# Fitting a nanobody to a helical face of a plasmid stabilization protein

This site asks a binder to satisfy two kinds of chemistry at once. Aromatic rings and small nonpolar side chains, which gain from being covered, lie beside acids and amides, which give up water at a cost unless they find new partners. The surface is mostly helical and belongs to a plasmid stabilization protein from Verrucomicrobiae. All structures here are computed, so read every effect on binding as a prediction rather than a measurement.

Target sequence: MTYEFHPAAEQEYADAAHWYEDQVEGLGGRFAAAIGQAVMSILKEPGRFQHLGDGLRVFRLNRWPYKLYYGYDQGGSHIRIVCVMHQKRQPEYWMERLRR

Starting nanobody: QVQLQESGGGLVQPGGSLRLSCAASGSISRGNIMGWYRQVPGKERELVATITSSGTATFADSARGRFTISRGNAKNTVYLQMNNLKPEDTAVYYCWSLDLFSSSGGTWGQGTQVTVSS

Backbone model:
Amino acid sequence: MTYEFHPAAEQEYADAAHWYEDQVEGLGGRFAAAIGQAVMSILKEPGRFQHLGDGLRVFRLNRWPYKLYYGYDQGGSHIRIVCVMHQKRQPEYWMERLRR
Amino acid sequence: QVQLQESGGGLVQPGGSLRLSCAASGSISRGNIMGWYRQVPGKERELVATITSSGTATFADSARGRFTISRGNAKNTVYLQMNNLKPEDTAVYYCWSLDLFSSSGGTWGQGTQVTVSS
């Protein structure tokens, strides 16, 4: 089981981690660790989390106001993280990423 | 788990250039973010530049247009090219690495002094 980030999702996570680091030294690193735990949970059981249709799923971080949207073809071996989204945003702005 | 080694700092005249290097040792994950902060004595650290594992760069306003950031082919080394240096750029420059699977999530380098003075 392998994973990758859409470049825009990677930038979203980088921006969030930088923002947290500016608030409190070390907090950006703790956010990154939380993203890492989410990715490990997805890789372990990619079909476990809420399905939104057409292979798109969402993982909600427990202690952080962020969601990970990911693509997973049932029975596949690859996960594509398409968005690292703050919970107050709406998904329309990143839907074009799914056409790849 | 990730260790950072910085190099390339030094003394340079106004208008000059320096190239900083940061080499990461140990395993780095997909989604690793690297970058540079700087700190002037008596002030808080400030972001200078970041680069994602896919090579997307972001710059602070003070660096935009004068600095560039890049990753080596193996992605374990990050370079900060600083051109048209000004006295205001005098600071300790710290490499920063953000890795998804390290226990702390982030690692700081030891810092390298950049001094811009006539």
């Amino acid at each position: 089981m392998t994973y990758e980030f859409h470049p825009a999702a990677e930038q979203e996570y980088a921006d969030a981690a930088h923002w947290y680091e500016d608030q409190v030294e070390g907090l950006g690193g703790r956010f990154a660790a939380a993203i890492g735990q989410a990715v490990m949970s997805i890789l372990k059981e990619p079909g476990r989390f809420q399905h939104l249709g057409d292979g798109l799923r969402v993982f909600r971080l427990n202690r952080w106001p962020y969601k990970l949207y990911y693509g997973y073809d049932q029975g596949g071996s690859h996960i594509r993280i398409v968005c690292v989204m703050h919970q107050k945003r709406q998904p329309e702005y990143w839907m074009e990423r799914l056409r790849r | 788990q990730v260790q950072l080694q910085e190099s390339g700092g030094g003394l340079v005249q106004p208008g000059g250039s320096l190239r900083l290097s940061c080499a990461a040792s140990g395993s780095i994950s997909r989604g690793n973010i690297m970058g540079w902060y700087r700190q002037v004595p008596g002030k808080e650290r400030e972001l200078v530049a970041t680069i994602t594992s896919s090579g997307t760069a972001t710059f602070a306003d003070s660096a935009r247009g004068r600095f560039t950031i890049s990753r080596g082919n193996a992605k374990n080394t990050v370079y900060l090219q600083m051109n048209n240096l000004k006295p205001e750029d005098t600071a300790v420059y710290y490499c920063w690495s953000l890795d998804l699977f390290s226990s702390s999530g982030g690692t700081w380098g030891q810092g390298t002094q950049v001094t811009v003075s006539s």

Numbering runs sequentially along each chain, with no antibody scheme. Substitutions are always in the binder, and each step is compared with the incumbent, the best design so far.

## CDR3 and the CDR2 polar contacts

Step 1 is L98->F + F101->Q. L98 rests against target A32, while F101 covers target Y3, G36 and M40. Per the model, the pair probably lowers affinity. No reliable pose emerges, so the new contacts are unknown. A rigid ring may fit poorly in the leucine's place, though either substitution could be responsible.

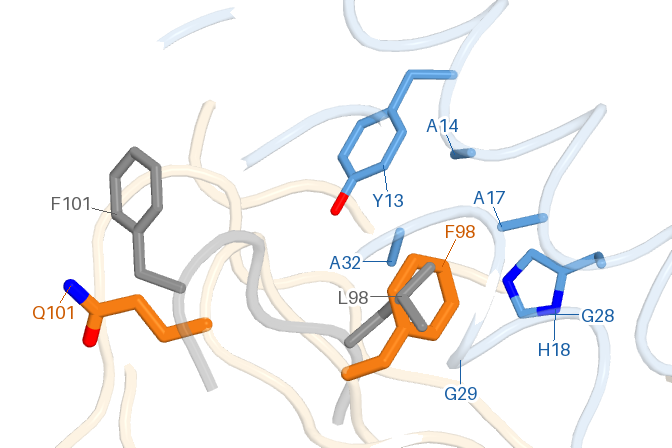
L98->F + F101->Q near target Y13, A17 and A32, with old side chains gray, new ones orange and target residues blue. Dashes in these pictures mark polar contacts in a single prediction; only those that persist from model to model count as bonds in the text.

Step 2 tries S53->L + F101->K + S104->D. S53 hydrogen-bonds to target E10, F101 lies on the patch around target Y3, and S104 only grazes target G29 and R30. Edited this way, the binder is predicted to bind much less strongly, and its placement is uncertain. Leucine has no hydroxyl to offer the carboxylate, which is one plausible cost.

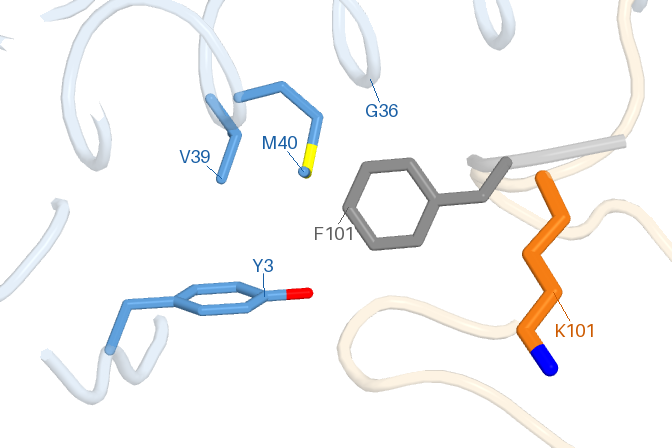
F101->K beside target Y3, G36, V39 and M40.

Step 3 combines S29->P + T58->A. S29 brushes target Y3, and T58 hydrogen-bonds to target Q11. After these substitutions, predicted affinity is far lower, with no dependable pose. Alanine cannot make the threonine's side-chain bond, and proline may also distort CDR1.

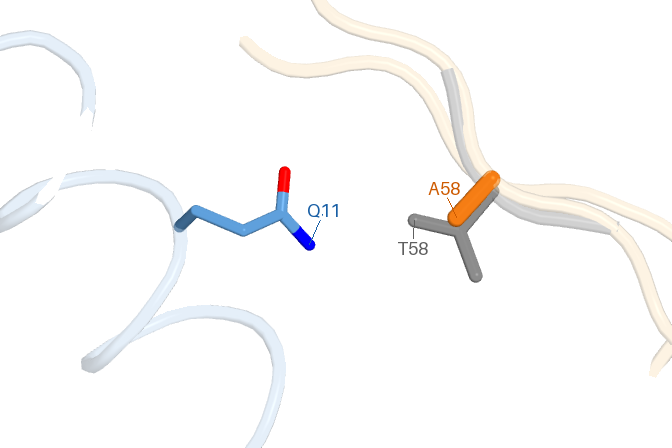
T58->A at target Q11, overlaid on the incumbent's pose.

Step 4 is S53->Y + L98->K + L100->F. S53 bonds to target E10, L98 meets target A32, and L100 nestles among target F5, Y13, I35 and G36. So modified, the binder is expected to bind much less readily. The model cannot settle on an arrangement, but there are several suspects: a charge at a nonpolar contact, and bulky rings where smaller side chains already fit.

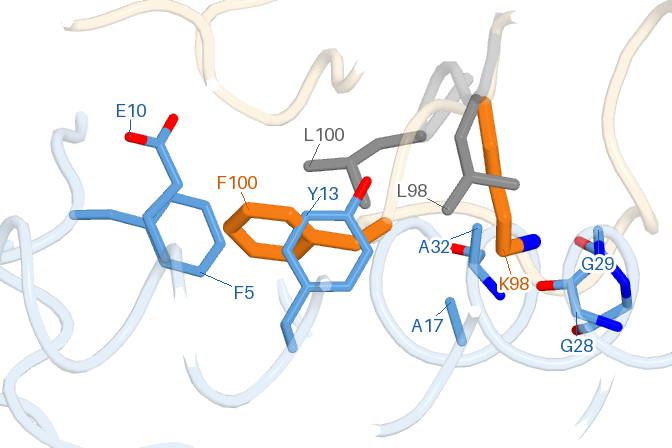
L100->F and L98->K near target F5, Y13 and A32, overlaid on the incumbent's pose.

Step 5 brings G31->P + T56->R + F101->P. The G31 backbone hydrogen-bonds to target Y13, T56 skims target Q11, and F101 leans on target Y3, G36 and M40. Bearing these substitutions, the binder is predicted to bind less strongly, and no clear pose results. Proline restricts the backbone and lacks an amide hydrogen, so it may reshape both loops.

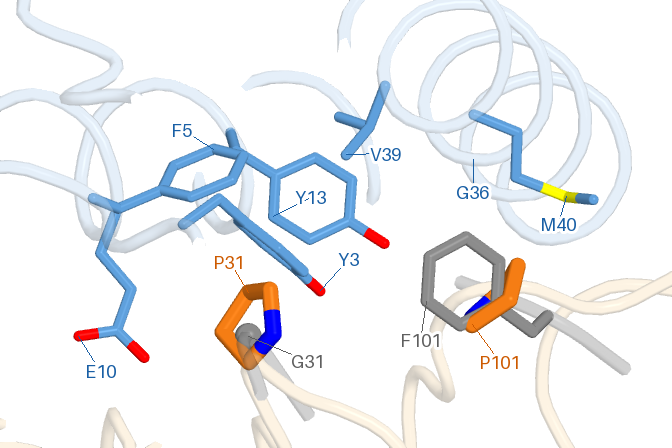
F101->P and G31->P with target Y3, F5, Y13 and M40.

Step 6 is T56->I + T58->S + G105->R. T56 lies at the edge of target Q11, T58 bonds to it, and G105 lightly touches target G29, A32 and A33. As a variant of the incumbent, this is a much weaker predicted binder, without a trustworthy pose. Serine keeps a hydroxyl, so either that is insufficient at 58 or the damage lies elsewhere, perhaps in arginine crowding the target helix.

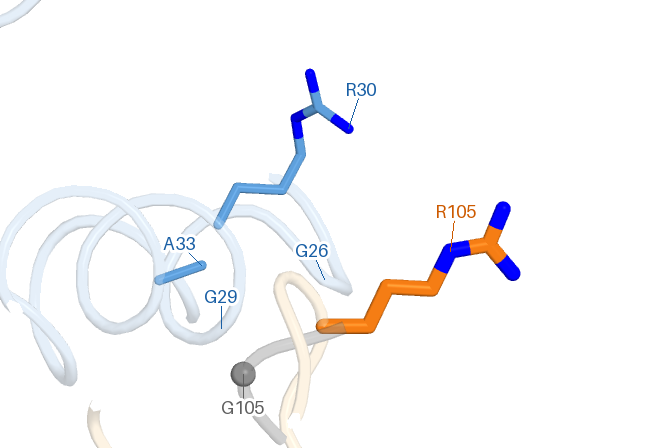
G105->R near target G29, R30 and A33, overlaid on the incumbent's pose.

## CDR1 and its neighbors around target Y3 and E10

Step 7 pairs S29->D + R30->K. S29 hardly reaches target Y3, whereas binder R30 lies against it and makes a backbone hydrogen bond. Per the model, these probably leave affinity about the same, and the incumbent stays. D29 finds no lasting contact, and K30 still leans on target Y3. The backbone bonds from binder positions 30 and 31 both disappear, suggesting that neither is essential.

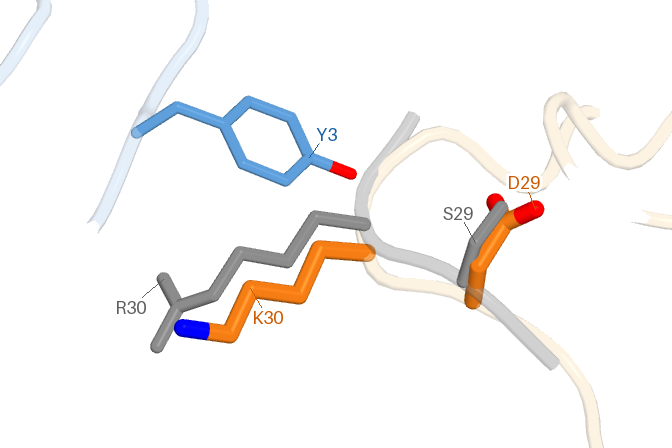
R30->K and S29->D beside target Y3.

Step 8 tries G31->K + S104->H. G31 has its backbone bond to target Y13, and S104 sits at the fringe by target G29 and R30. With these substitutions, the binder is expected to bind less strongly. Its pose is unresolved, though a long, charged lysine may be awkward among the nearby target rings.

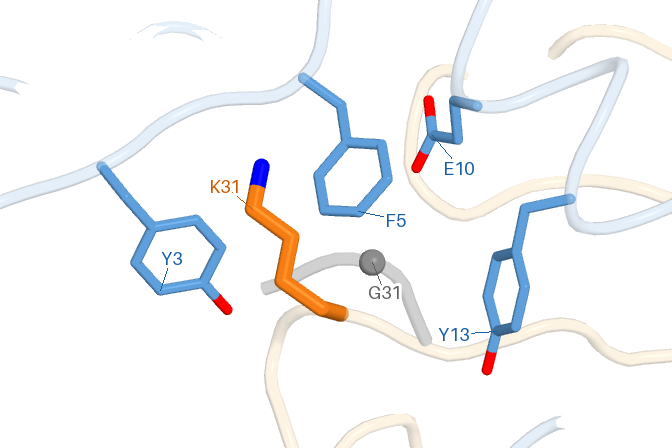
G31->K among target Y3, F5, E10 and Y13.

Step 9 is R30->W + S54->D + S102->W. Binder R30 engages target Y3, S54 bonds to target E10 through both backbone and side chain, and S102 has no persistent partner. Afterward, modeled affinity is far lower and the docking is unreliable. Aspartate beside the target glutamate invites repulsion, and the tryptophans add bulk that may not fit.

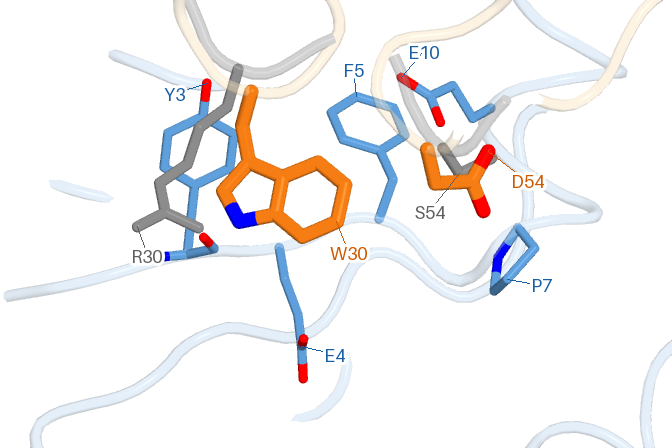
R30->W and S54->D near target Y3, P7 and E10.

Step 10 combines R30->G + G31->D + T52->D. Binder R30 and G31 bond to target Y3 and Y13 respectively, and T52 sits against target E10 and Q11. Carrying these changes, the binder is predicted to bind far less readily, with no credible pose. Both new carboxylates would lie near target E10, so charge repulsion is again a reasonable guess.

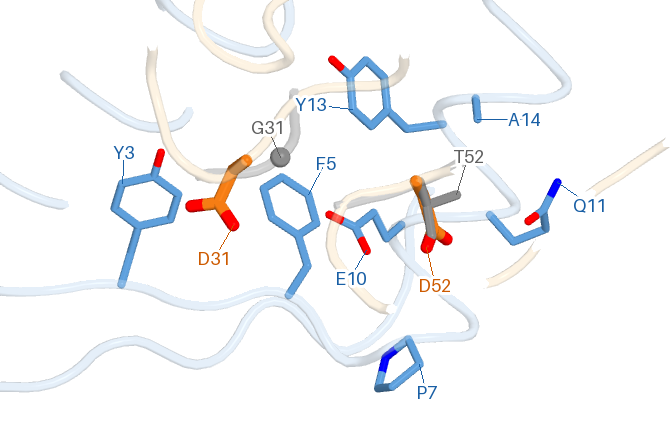
T52->D and G31->D around target E10, Q11 and Y13, overlaid on the incumbent's pose.

Step 11 is T52->H + T56->Y + W96->Y. T52 contacts target E10 and Q11, T56 grazes that glutamine, and W96 lies across target H18 and E21. Bearing this set, the binder is expected to bind much less strongly, and the model cannot place it securely. Rings may crowd the CDR2 contact, while tyrosine offers less surface than tryptophan.

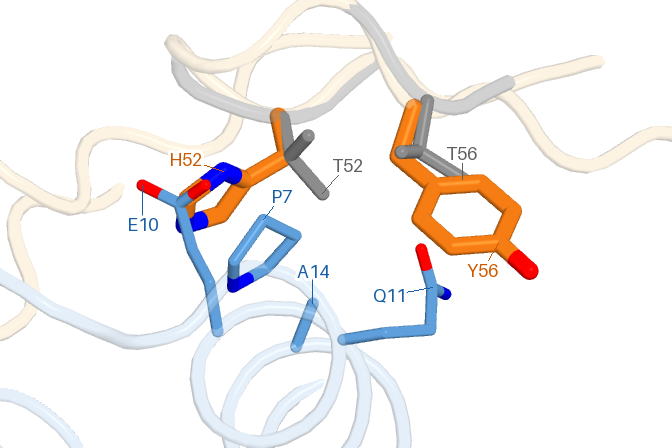
T52->H and T56->Y near target P7, E10 and Q11, overlaid on the incumbent's pose.

Step 12 makes G31->V + S54->A + S104->D. G31 bonds through its backbone to target Y13, S54 bonds to target E10, and S104 brushes target G29 and R30. This variant is a stronger predicted binder and becomes the incumbent, with all three substitutions carried forward.

V31 now nestles against target F5, E10 and Y13. A54 touches target P7 and keeps the backbone bond to target E10, while D104 has no stable contact. Target E10 also gains a backbone bond from S53 and contact with I33, and L100 reaches target Y3. Binder R30 loses its backbone bond, and W96 slips off target E21. Compact nonpolar side chains probably fill space while leaving the target's carboxylate partnered. S104->D also appeared in step 2, so it does not decide the outcome alone.

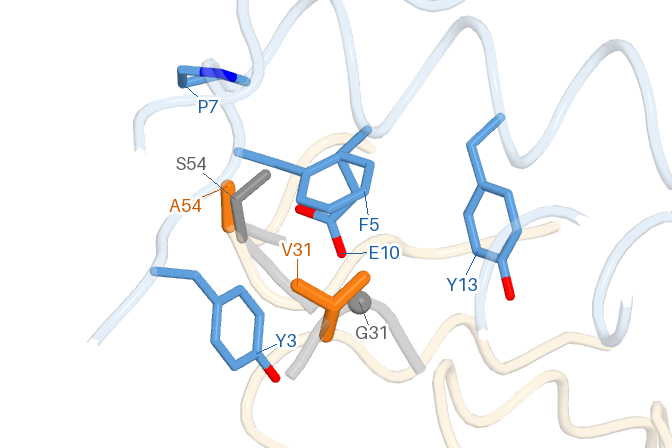
G31->V and S54->A with target F5, P7, E10 and Y13.

## The nonpolar patch under CDR3

Step 13 is T56->D + L100->M. T56 is marginal at target Q11, and L100 now contacts target Y3, F5, Y13, I35, G36 and V39. Per the model, the pair probably boosts affinity, and both substitutions join the incumbent.

D56 only skims target P7 and Q11. M100 keeps target F5, Y13, I35 and G36 but leaves Y3 and V39. Farther off, binder R45 forms a salt bridge with target E25, as it did at the start, and W96 returns to target E21. Flexible methionine may let the whole binder seat better, but the local contacts do not explain the gain.

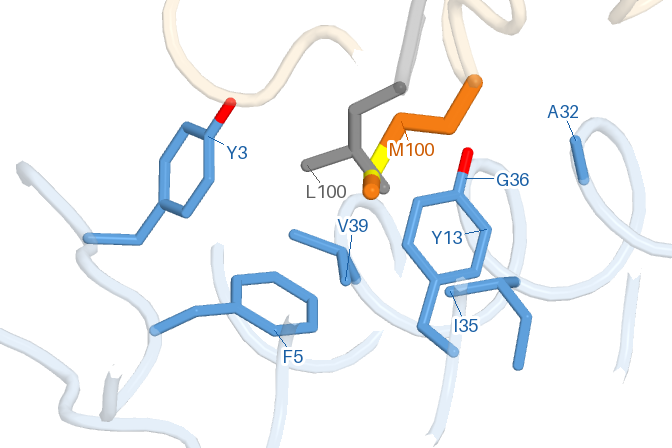
L100->M among target F5, Y13, I35 and G36.

Step 14 tries L98->R + D99->Y + D104->H. L98 rests on target A17 and A32, D99 grazes target Y13, and D104 at most brushes target G29 and R30. Edited this way, the binder is expected to bind far less strongly, and no firm pose is found. Like lysine earlier, arginine at 98 would bring bulk and charge to a small nonpolar contact.

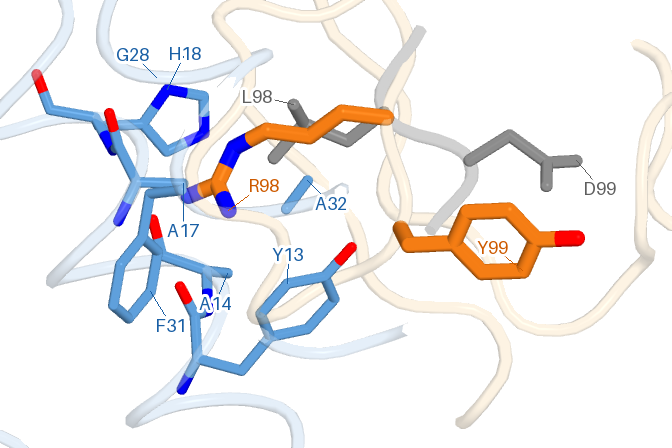
L98->R and D99->Y near target Y13, A17 and A32, overlaid on the incumbent's pose.

## Target Y3 and the helix around target H18

Step 15 is R30->L + T50->L + F101->E. Binder R30 now hydrogen-bonds to the backbone of target Y3, T50 touches target H18, and F101 covers target Y3, G36, V39 and M40. After these substitutions, predicted affinity is higher, and all three enter the incumbent.

L30 makes no sustained contact, L50 lies against target H18, and E101 both leans on and hydrogen-bonds to target Y3. M100 spreads to target Y3 and V39, and binder Y37 trades its bond to target H18 for one to D22. V31 loses target Y13, and L98 loses target A17. Glutamate may compensate for the missing ring by pairing with the tyrosine, and leucine may cover the histidine better. The earlier losses with glutamine, lysine and proline at 101 therefore do not mean that a ring is required.

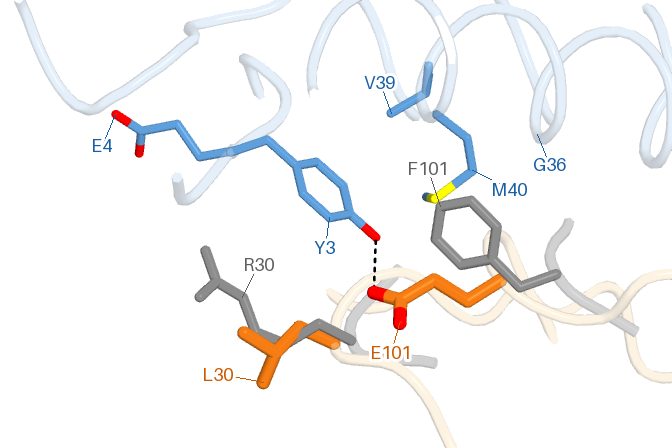
F101->E and R30->L with target Y3, G36, V39 and M40.

Step 16 pairs L50->V + T58->I. L50 contacts target H18, and T58 hydrogen-bonds to target Q11. So altered, the binder is predicted to bind far less readily, and its pose is undetermined. Valine has a shorter reach, and isoleucine keeps threonine's branching but lacks its hydroxyl. Together with steps 3 and 6, this hints that position 58 needs both the shape and the polarity.

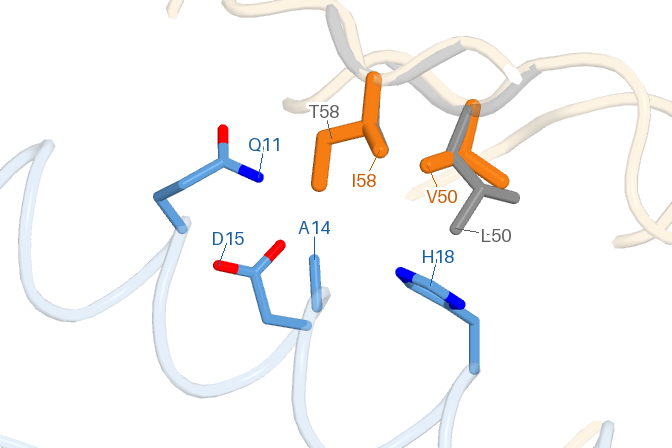
T58->I and L50->V near target Q11 and H18, overlaid on the incumbent's pose.

## The whole interface

The best design is the incumbent from step 15, carrying R30->L + G31->V + T50->L + S54->A + T56->D + L100->M + F101->E + S104->D. It is predicted to bind far better than the starting nanobody, with a confidently modeled interface.

Final sequence: QVQLQESGGGLVQPGGSLRLSCAASGSISLVNIMGWYRQVPGKERELVALITSAGDATFADSARGRFTISRGNAKNTVYLQMNNLKPEDTAVYYCWSLDMESSDGGTWGQGTQVTVSS

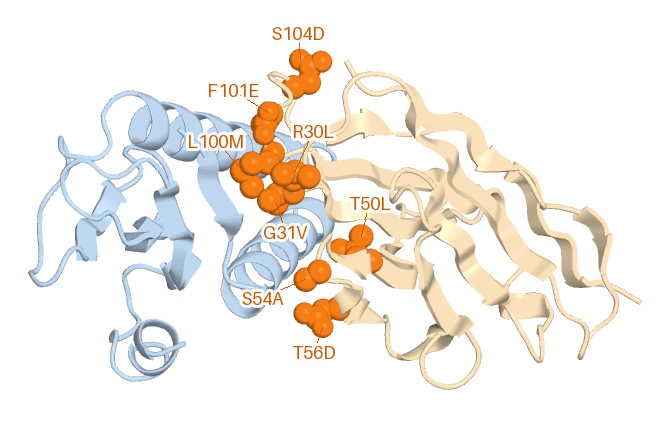
The final complex, with the target pale blue, the binder pale orange and side chains that differ from the start as orange spheres.

Because every step changes several residues, the lessons for single positions remain inferences. The predictions favor flexible, nonpolar M100 against target Y3, F5, Y13, I35 and V39, with L98 on target A32 and E101 bonding to target Y3. Around target E10 they favor compact, uncharged residues: V31, I33 and T52 for packing, S53 for its hydroxyl, and A54 for its backbone bond and contact with target P7. T58 should stay as the partner of target Q11. Farther along that helix, binder L47, L50 and W96 cover target H18, and binder Y37, W96 and W108 meet target E21, with Y37 also bonding to target D22 and the backbone of target H18.

The predictions argue against acids at binder positions 31, 52 and 54, large side chains at 52 and 53, rings or positive charges at 98, and proline at the loop positions tried. Acids are tolerated at the fringe, as at binder positions 56 and 104, or where they find a hydrogen-bond partner, as at 101.